Mutations in an antibody Fv directed at a bacterial ABM domain-containing protein

The target was a bacterial ABM domain-containing protein: MSASIDSYYAVIFSNRLKASAYDDGYEATAARMVELAQQQPGFLGVESARDQSMGITISYWKDEASIKAWRNEAEHTVAREMGRTKFYQNYHLRVARVEREYEFEAE

The starting Fv, with heavy (HC) and light (LC) chains each numbered sequentially: VH: QVQLQQSRAELARPGASVKMSCKASGYGSTGYFLQWVKQRPGQALEWIGYIFMLIDSAKNNQKFKDKATLTADKSSSTAYMQLSSLTSDDSAVYYCARRSLLKYYWGQGTTLTVSS VL: DIVLTQSPAILSVTPGDSVSLSCRASQSISNYLHWYQQRSHESPRLLITYATTLQSGIPSRFSGNGSGTDFTLNINSVETEDFGMYFCQQNSNLPLTFGGGTKLEIK

The two are predicted to dock like this:
């Protein structure tokens, strides 16, 4: 194993947007959600990618307690500002524990 | 090996401003924090603030709110700290440090000397 | 602001001794406590994250324990390269804060 790490968690959020999402403020809302996440003590990082109709956002967390705290904060914020059905056609959220990682960088 | 390369030592006069840089190499796609820390000779470390490079979001220690301005250029993976209205109390070594996932890396430090 | 109080301020030992360095937080910081070593004229070097997680490349003679408000860095059988300053840092609340340090010096 080229690298040994302590365990940490990945929250994998896959989604498809409604056609109206960007007109309805999706970009600003997504940015605010990342801003709230990065303020949580156990937040370790985030990455995301999106093509024409599908997006994946992966956030990384030190422990399950920090994920729970983040979900509580996110649900409160989202409920107050807008409903989840405003932006998403569908979504799927998975929580996984990261046990190994490997990296490569080309010259 | 991940590297943080900080800009060269600075010599400045009271009242001037300086802008230091910290360039990260070897980072992946994951967003990371780049923090700034001050250390005067023989003194403890003081946290100035950090910037989350992915969304250019900065948080400053209230103590440094009017002293330090943190910015970033994501395309070059470079963070900047501008120190304004310099006084002799600003003479110190300034470190940048990267936090991403469970990894932490420190730059070599930039020495600022403010002399009359 | 969370105050981290390190003790003792100076610890004089002979190589081969085992030592414990204390860091006490003014309020609970869970396990969000990191330990650094700083040798003269060098950048800080991260030893331990999250109270107990030994960093890659750090000798196994270093260990950390504690949670809440009381934390300890242990060095089993001090070696000559271990002399220098040791700082704790909390990552629970903004502003992030450091302890005043413990100087480990040769007797």
């Amino acid at each position: 194993m080229s690298a040994s790490i302590d365990s940490y968690y990945a929250v994998i959020f896959s989604n498809r947007l409604k056609a109206s999402a960007y007109d309805d403020g999706y970009e600003a809302t997504a940015a605010r959600m990342v801003e709230l996440a990065q303020q949580q003590p156990g937040f370790l990082g985030v990455e995301s990618a999106r093509d024409q109709s599908m997006g994946i956002t992966i956030s990384y967390w030190k422990d399950e307690a920090s994920i729970k705290a983040w979900r509580n904060e996110a649900e409160h914020t989202v409920a107050r500002e807008m409903g989840r059905t405003k932006f998403y056609q569908n979504y799927h959220l998975r929580v996984a524990r990261v046990e190994r990682e490997y990296e490569f960088e080309a010259e | 090996q991940v590297q943080l390369q900080q800009s060269r030592a600075e010599l400045a006069r009271p009242g001037a401003s300086v802008k230091m840089s910290c360039k990260a190499s070897g980072y992946g796609s994951t967003g990371y924090f780049l923090q700034w820390v001050k250390q005067r000779p023989g003194q403890a470390l003081e946290w100035i603030g950090y910037i989350f490079m992915l969304i250019d979001s900065a948080k400053n220690n209230q103590k440094f709110k009017d002293k330090a301005t943190l910015t970033a250029d994501k395309s070059s993976s470079t963070a900047y700290m501008q120190l304004s209205s310099l006084t002799s109390d600003d003479s110190a070594v300034y470190y940048c440090a990267r936090r991403s996932l469970l990894k932490y890396y420190w730059g070599q430090g930039t020495t600022l000397t403010v002399s009359s | 602001d969370i105050v981290l109080t390190q003790s003792p301020a100076i610890l004089s030992v002979t190589p081969g001794d085992s030592v414990s360095l204390s860091c006490r937080a003014s309020q609970s910081i869970s396990n969000y406590l990191h330990w650094y070593q700083q040798r003269s004229h060098e950048s800080p070097r991260l030893l331990i994250t999250y109270a107990t997680t030994l960093q890659s490349g750090i000798p196994s003679r270093f260990s950390g324990n504690g949670s809440g408000t009381d934390f300890t860095l242990n060095i089993n059988s001090v070696e000559t390269e271990d002399f220098g300053m040791y700082f704790c840092q909390q990552n629970s609340n903004l502003p992030l804060t450091f302890g005043g340090g413990t100087k480990l010096e040769i007797k």

All structures and effects described here were computed by structure prediction, and none was measured.

The first mutant combined HC S to D at position 57, HC K to N at position 59 and LC Y to W at position 32, and predicted binding became far worse. In the starting design, HC K59 lay against target Q39, LC Y32 covered target P41 and G42, and HC S57 only grazed the target helix. The mutant could not be placed reliably, so contacts did not explain the loss. The starting design remained the current lead.

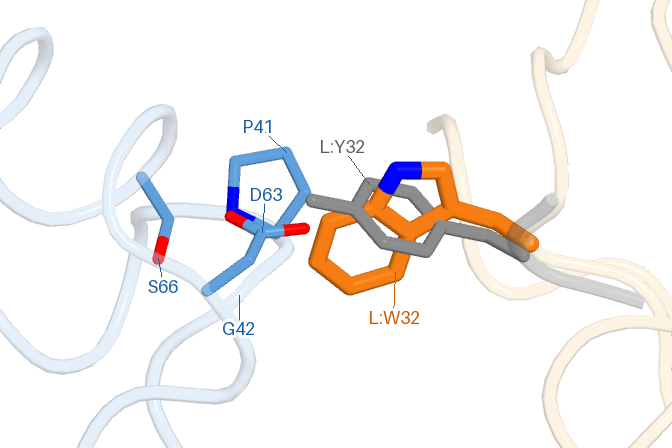
LC Y to W at position 32, overlaid on the earlier pose, with the old side chain gray, the new one orange and target P41, G42, D63 and S66 blue. The close-ups each come from a single predicted structure, whose polar contacts are dashed; the text goes by what most predictions agree on, which may be fewer bonds.

With HC S to F at position 29, HC F to Y at position 33 and LC T to S at position 53, computed affinity worsened. HC S29 had hydrogen-bonded to target E47, which a phenylalanine side chain cannot do. HC F33 had rested on target Q38 and F43, and LC T53 had bonded to target D6. No dependable structure emerged to separate these effects, and the mutant was dropped.

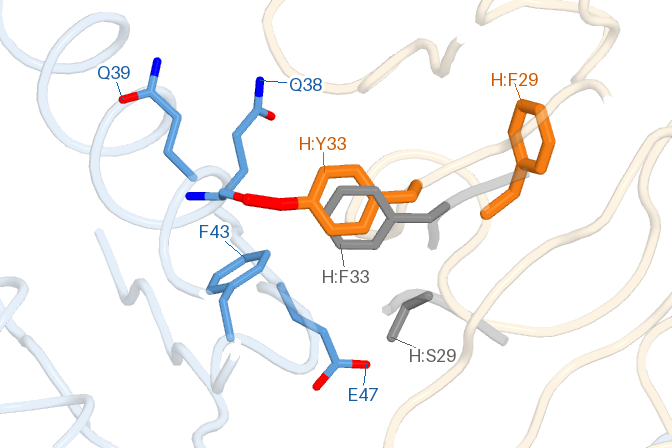
HC F to Y at position 33 and S to F at position 29, with target Q38, Q39, F43 and E47.

HC S to W at position 100, HC K to R at position 103 and LC T to S at position 53 were together expected to raise affinity. Where serine had only brushed target L44, HC W100 spread across target G45, V46, E47 and Y60. HC R103 preserved the salt bridges to target E101 and E103, and LC S53 kept the bond to target D6. Covering the strand surface with a broad indole ring was a plausible source of the gain, though it was not tested alone. This mutant became the current lead.

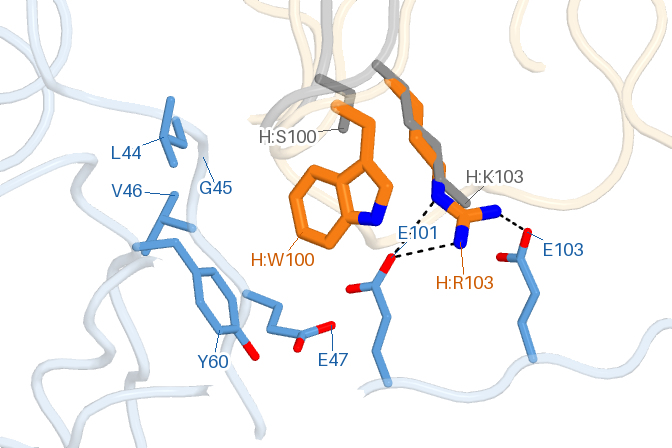
HC S to W at position 100 and K to R at position 103, with target L44 to E47, Y60, E101 and E103.

For HC G to L at position 31, L to W at position 101 and L to I at position 102, modelled binding deteriorated sharply relative to the current lead. Backbone hydrogen bonds from HC G31 to target V46 and from HC L101 to target L44 disappeared, and HC W101 met target E47 and Y60 instead of Y8 and Y60. The Fv shifted, drawing HC F33 from target F43 toward V34 and E35. The tryptophan may have been too bulky for the leucine's site. None of the mutations was retained.

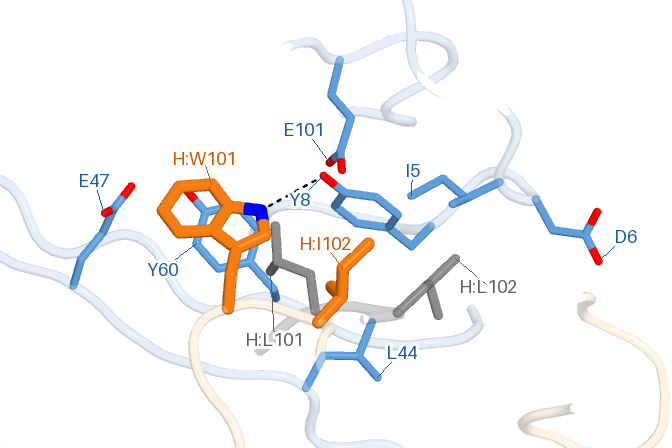
HC L to W at position 101 and L to I at position 102, with target Y8, L44, E47 and Y60.

The set of HC G to N at position 26, LC Y to G at position 50 and LC T to I at position 52 underperformed the current lead in the prediction. LC Y50 had leaned on target L44 and K62, a surface that glycine has no side chain to cover. The bond from LC S53 to target D6 also vanished. A new contact between LC I52 and target I5 apparently did not compensate.

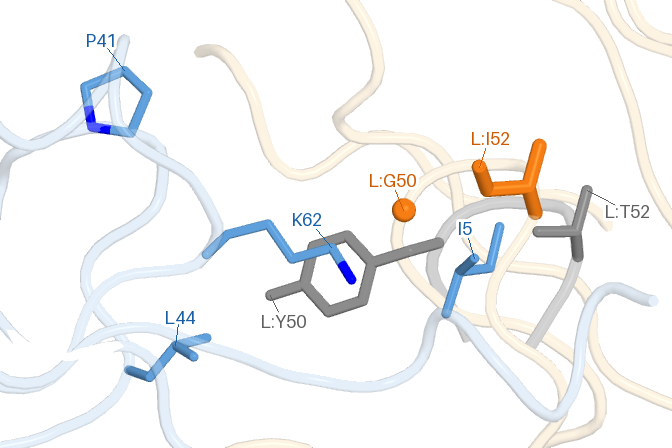
LC Y to G at position 50 and T to I at position 52, with target I5, P41, L44 and K62.

When it came to HC L to W at position 101, HC L to Y at position 102 and LC Y to V at position 50, predicted binding got much worse. The original residues had jointly covered target Y8, L44, Y60 and K62. Larger rings in place of the leucines may have crowded this patch, but the mutant's placement was too uncertain to tell.

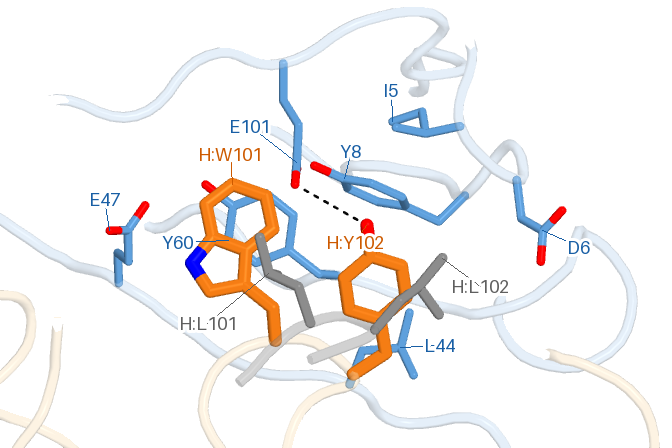
HC L to W at position 101 and L to Y at position 102, with target D6, Y8, L44 and Y60.

After HC L to G at position 101, LC S to T at position 53 and LC S to Y at position 92, computed affinity fell steeply. Glycine removed the side chain that had sat on target Y8 and Y60, and its flexibility may have loosened the backbone bond to target L44. LC S92 had scarcely reached target P41. Without a trustworthy structure, the cause stayed open.

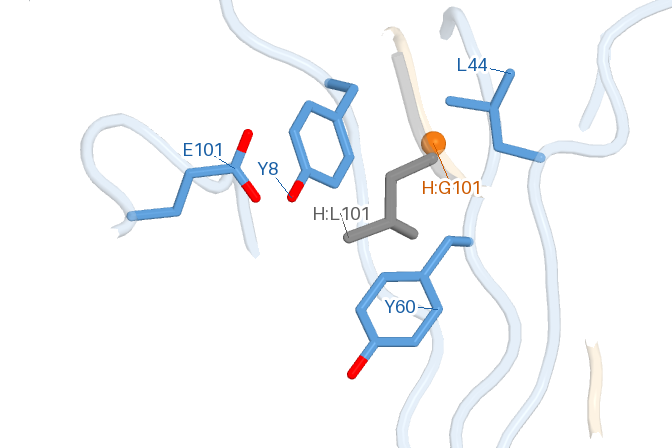
HC L to G at position 101, with target Y8, L44, Y60 and E101.

HC R to Y at position 99 with LC S to M at position 53 was expected to lower affinity. HC Y99 gained contact with target L44, but LC M53, lacking a hydroxyl, gave up the hydrogen bond to target D6, and HC W100 slipped off target V46. The losses seemingly outweighed the gain, and the current lead stood.

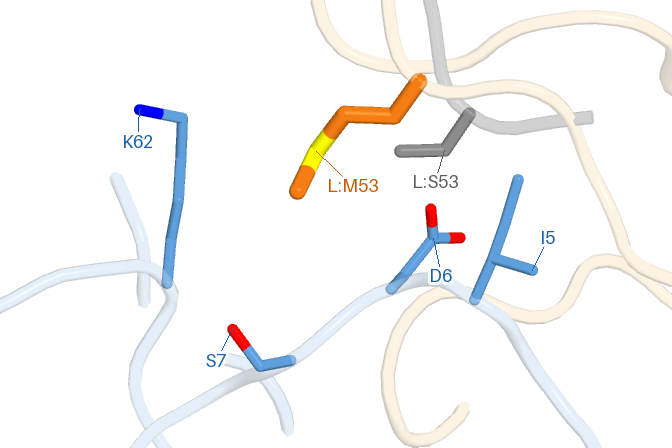
LC S to M at position 53, with target I5, D6, S7 and K62.

For HC T to E at position 30 and Y to K at position 105, modelled binding persisted nearly unchanged. HC E30 came just within reach of target V46, while HC K105 lost the tyrosine's faint touch on target E103. Both positions appeared peripheral, and the mutations were not kept.

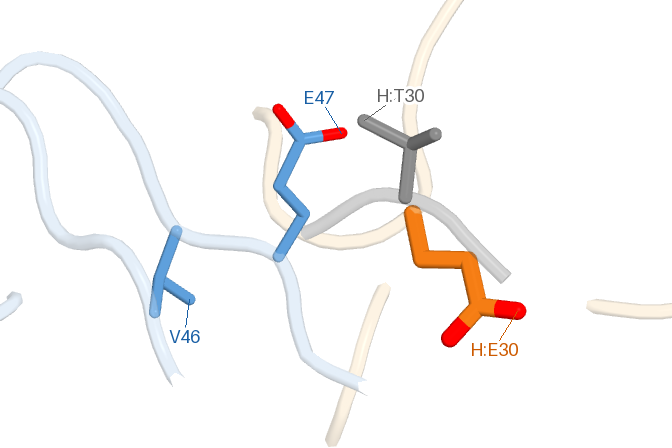
HC T to E at position 30, with target V46 and E47.

The pair of HC G to R at position 26 and T to F at position 30 roughly matched the current lead in predicted binding. HC R26 only skimmed target E105, as glycine had, and formed no salt bridge. HC F30 found no stable partner. A hydrogen bond from LC Y32 to target S66 was lost at no evident cost. The current lead was unchanged.

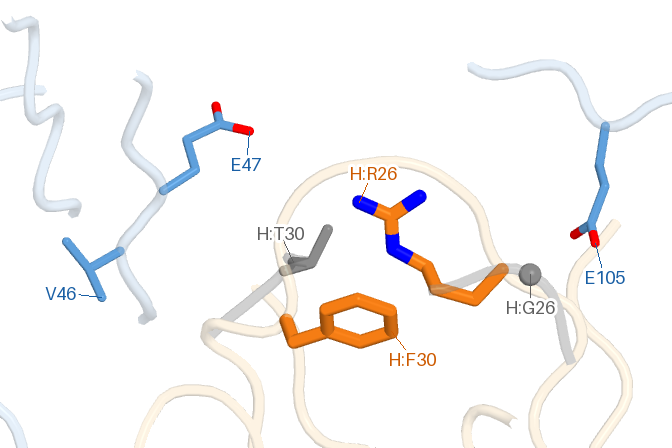
HC G to R at position 26 and T to F at position 30, with target V46, E47 and E105.

As for HC L to W at position 54 and L to I at positions 101 and 102, predicted binding got worse. The contacts did not account for this: HC W54 gained target V46, E47 and S48, HC I101 kept the backbone bond to target L44, and HC I102 traded target L44 for I5 and E101. Isoleucine branches close to the backbone and may have suited this loop less well than leucine.

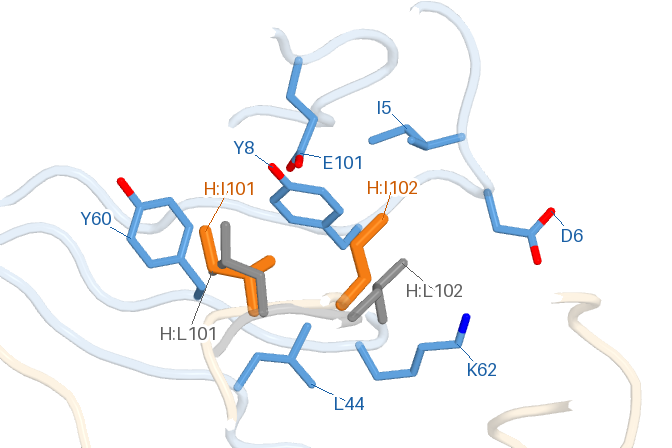
HC L to I at positions 101 and 102, with target I5, Y8, L44, Y60 and E101.

With HC G to I at position 26, F to E at position 52 and L to I at position 102, computed affinity worsened greatly. HC F52 had nestled among target V34, Q38, F43 and V46, a largely nonpolar site where burying a carboxylate would probably be costly. No reliable binding geometry was found to check that reading.

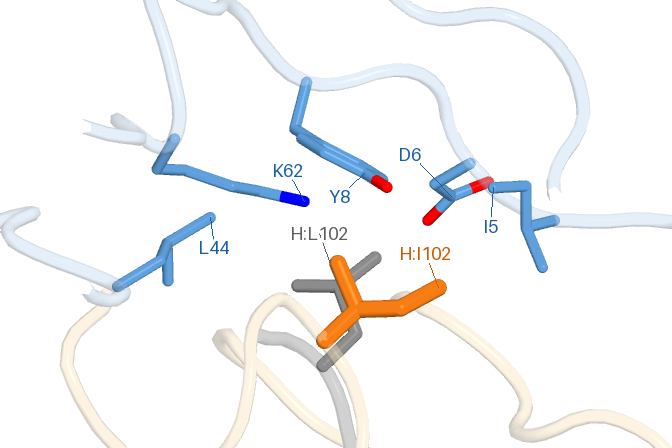
HC L to I at position 102, with target I5, D6, Y8, L44 and K62.

HC G to L at position 31 with LC L to F at position 94 was expected to raise affinity. HC L31 exchanged glycine's backbone bond to target V46 for contact with target E47 and S48, and LC F94 reached target Q39 where leucine had made no lasting contact. HC F33 and F52 left target F43, and HC F33 settled on target V34 and E35. The same rearrangement had accompanied HC L31 in the fourth mutant, suggesting that the earlier loss owed more to HC positions 101 and 102. This mutant became the current lead.

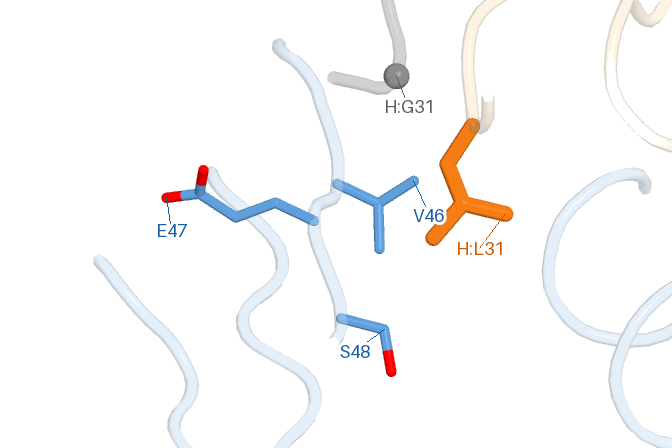
HC G to L at position 31, with target V46, E47 and S48.

For HC W to P at position 100 and L to N at position 102, modelled binding deteriorated severely. Proline removed the ring lying over target G45 to E47 and Y60, and asparagine replaced a nonpolar contact with target D6 and Y8. Lost packing and a distorted loop were plausible causes, though the complex could not be modelled with confidence.

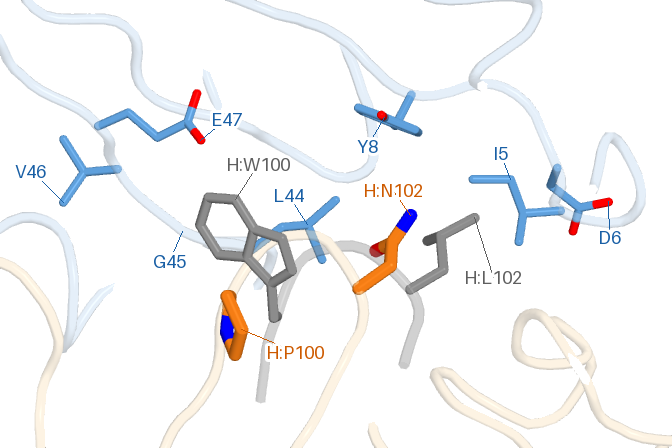
HC W to P at position 100 and L to N at position 102, with target D6, Y8 and L44 to E47.

The pair of HC R to Q at position 99 and LC T to K at position 52 outperformed the current lead in the prediction. HC R99 had hydrogen-bonded to the backbone of target F43, whereas HC Q99 lay against target L44. LC K52, like the threonine, had no consistent partner, and some contacts of HC Y50 and LC S53 were lost, so the contacts gave no clear reason for the gain. Both mutations were kept.

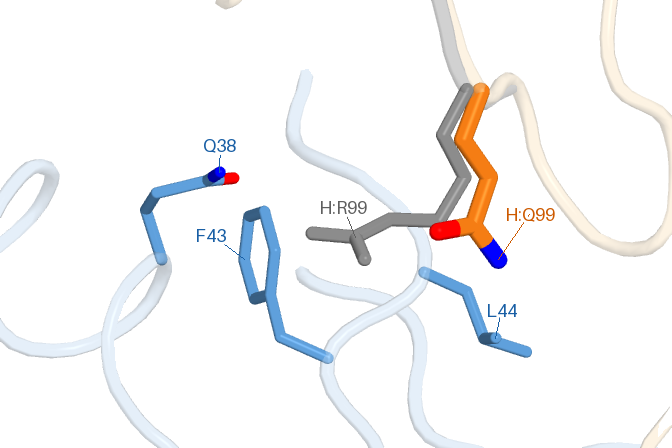
HC R to Q at position 99, with target Q38, F43 and L44.

This mutant was the best overall, with a confidently modelled interface and far better predicted binding than the start. It carried HC L31, Q99, W100 and R103, and LC K52, S53 and F94: VH: QVQLQQSRAELARPGASVKMSCKASGYGSTLYFLQWVKQRPGQALEWIGYIFMLIDSAKNNQKFKDKATLTADKSSSTAYMQLSSLTSDDSAVYYCARQWLLRYYWGQGTTLTVSS VL: DIVLTQSPAILSVTPGDSVSLSCRASQSISNYLHWYQQRSHESPRLLITYAKSLQSGIPSRFSGNGSGTDFTLNINSVETEDFGMYFCQQNSNFPLTFGGGTKLEIK

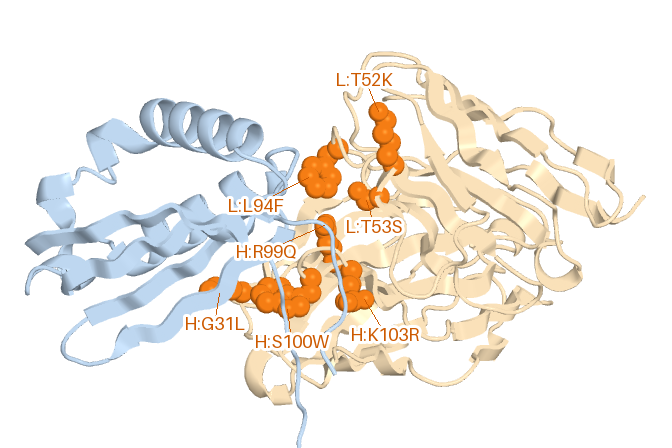
The final complex, with the target pale blue, the binder pale orange and side chains that differ from the start as orange spheres.

The predictions favored a hydrophobic HC loop over the target's strands: a broad aromatic at HC 100 on target G45 to E47 and Y60, and leucines at HC 101 and 102 around target Y8, with a backbone bond from HC 101 to target L44. Beside these, they favored glutamine at HC 99, leucine at HC 31 and a positive charge at HC 103 for target E101. Aromatics at HC 33, 50 and 52 and LC 94 covered the target helix from A31 to Q39. LC Y32 and Y50 covered target P41, G42, L44 and K62, and a small hydroxyl side chain at LC 53 served target D6.

The predictions disfavored every mutant that replaced HC L101 or L102, along with those that put a charge at HC 52 or removed the ring at HC 100, the ring at LC 50 or the hydroxyl at LC 53. Because mutations always came in groups, these preferences for single positions remained inferences.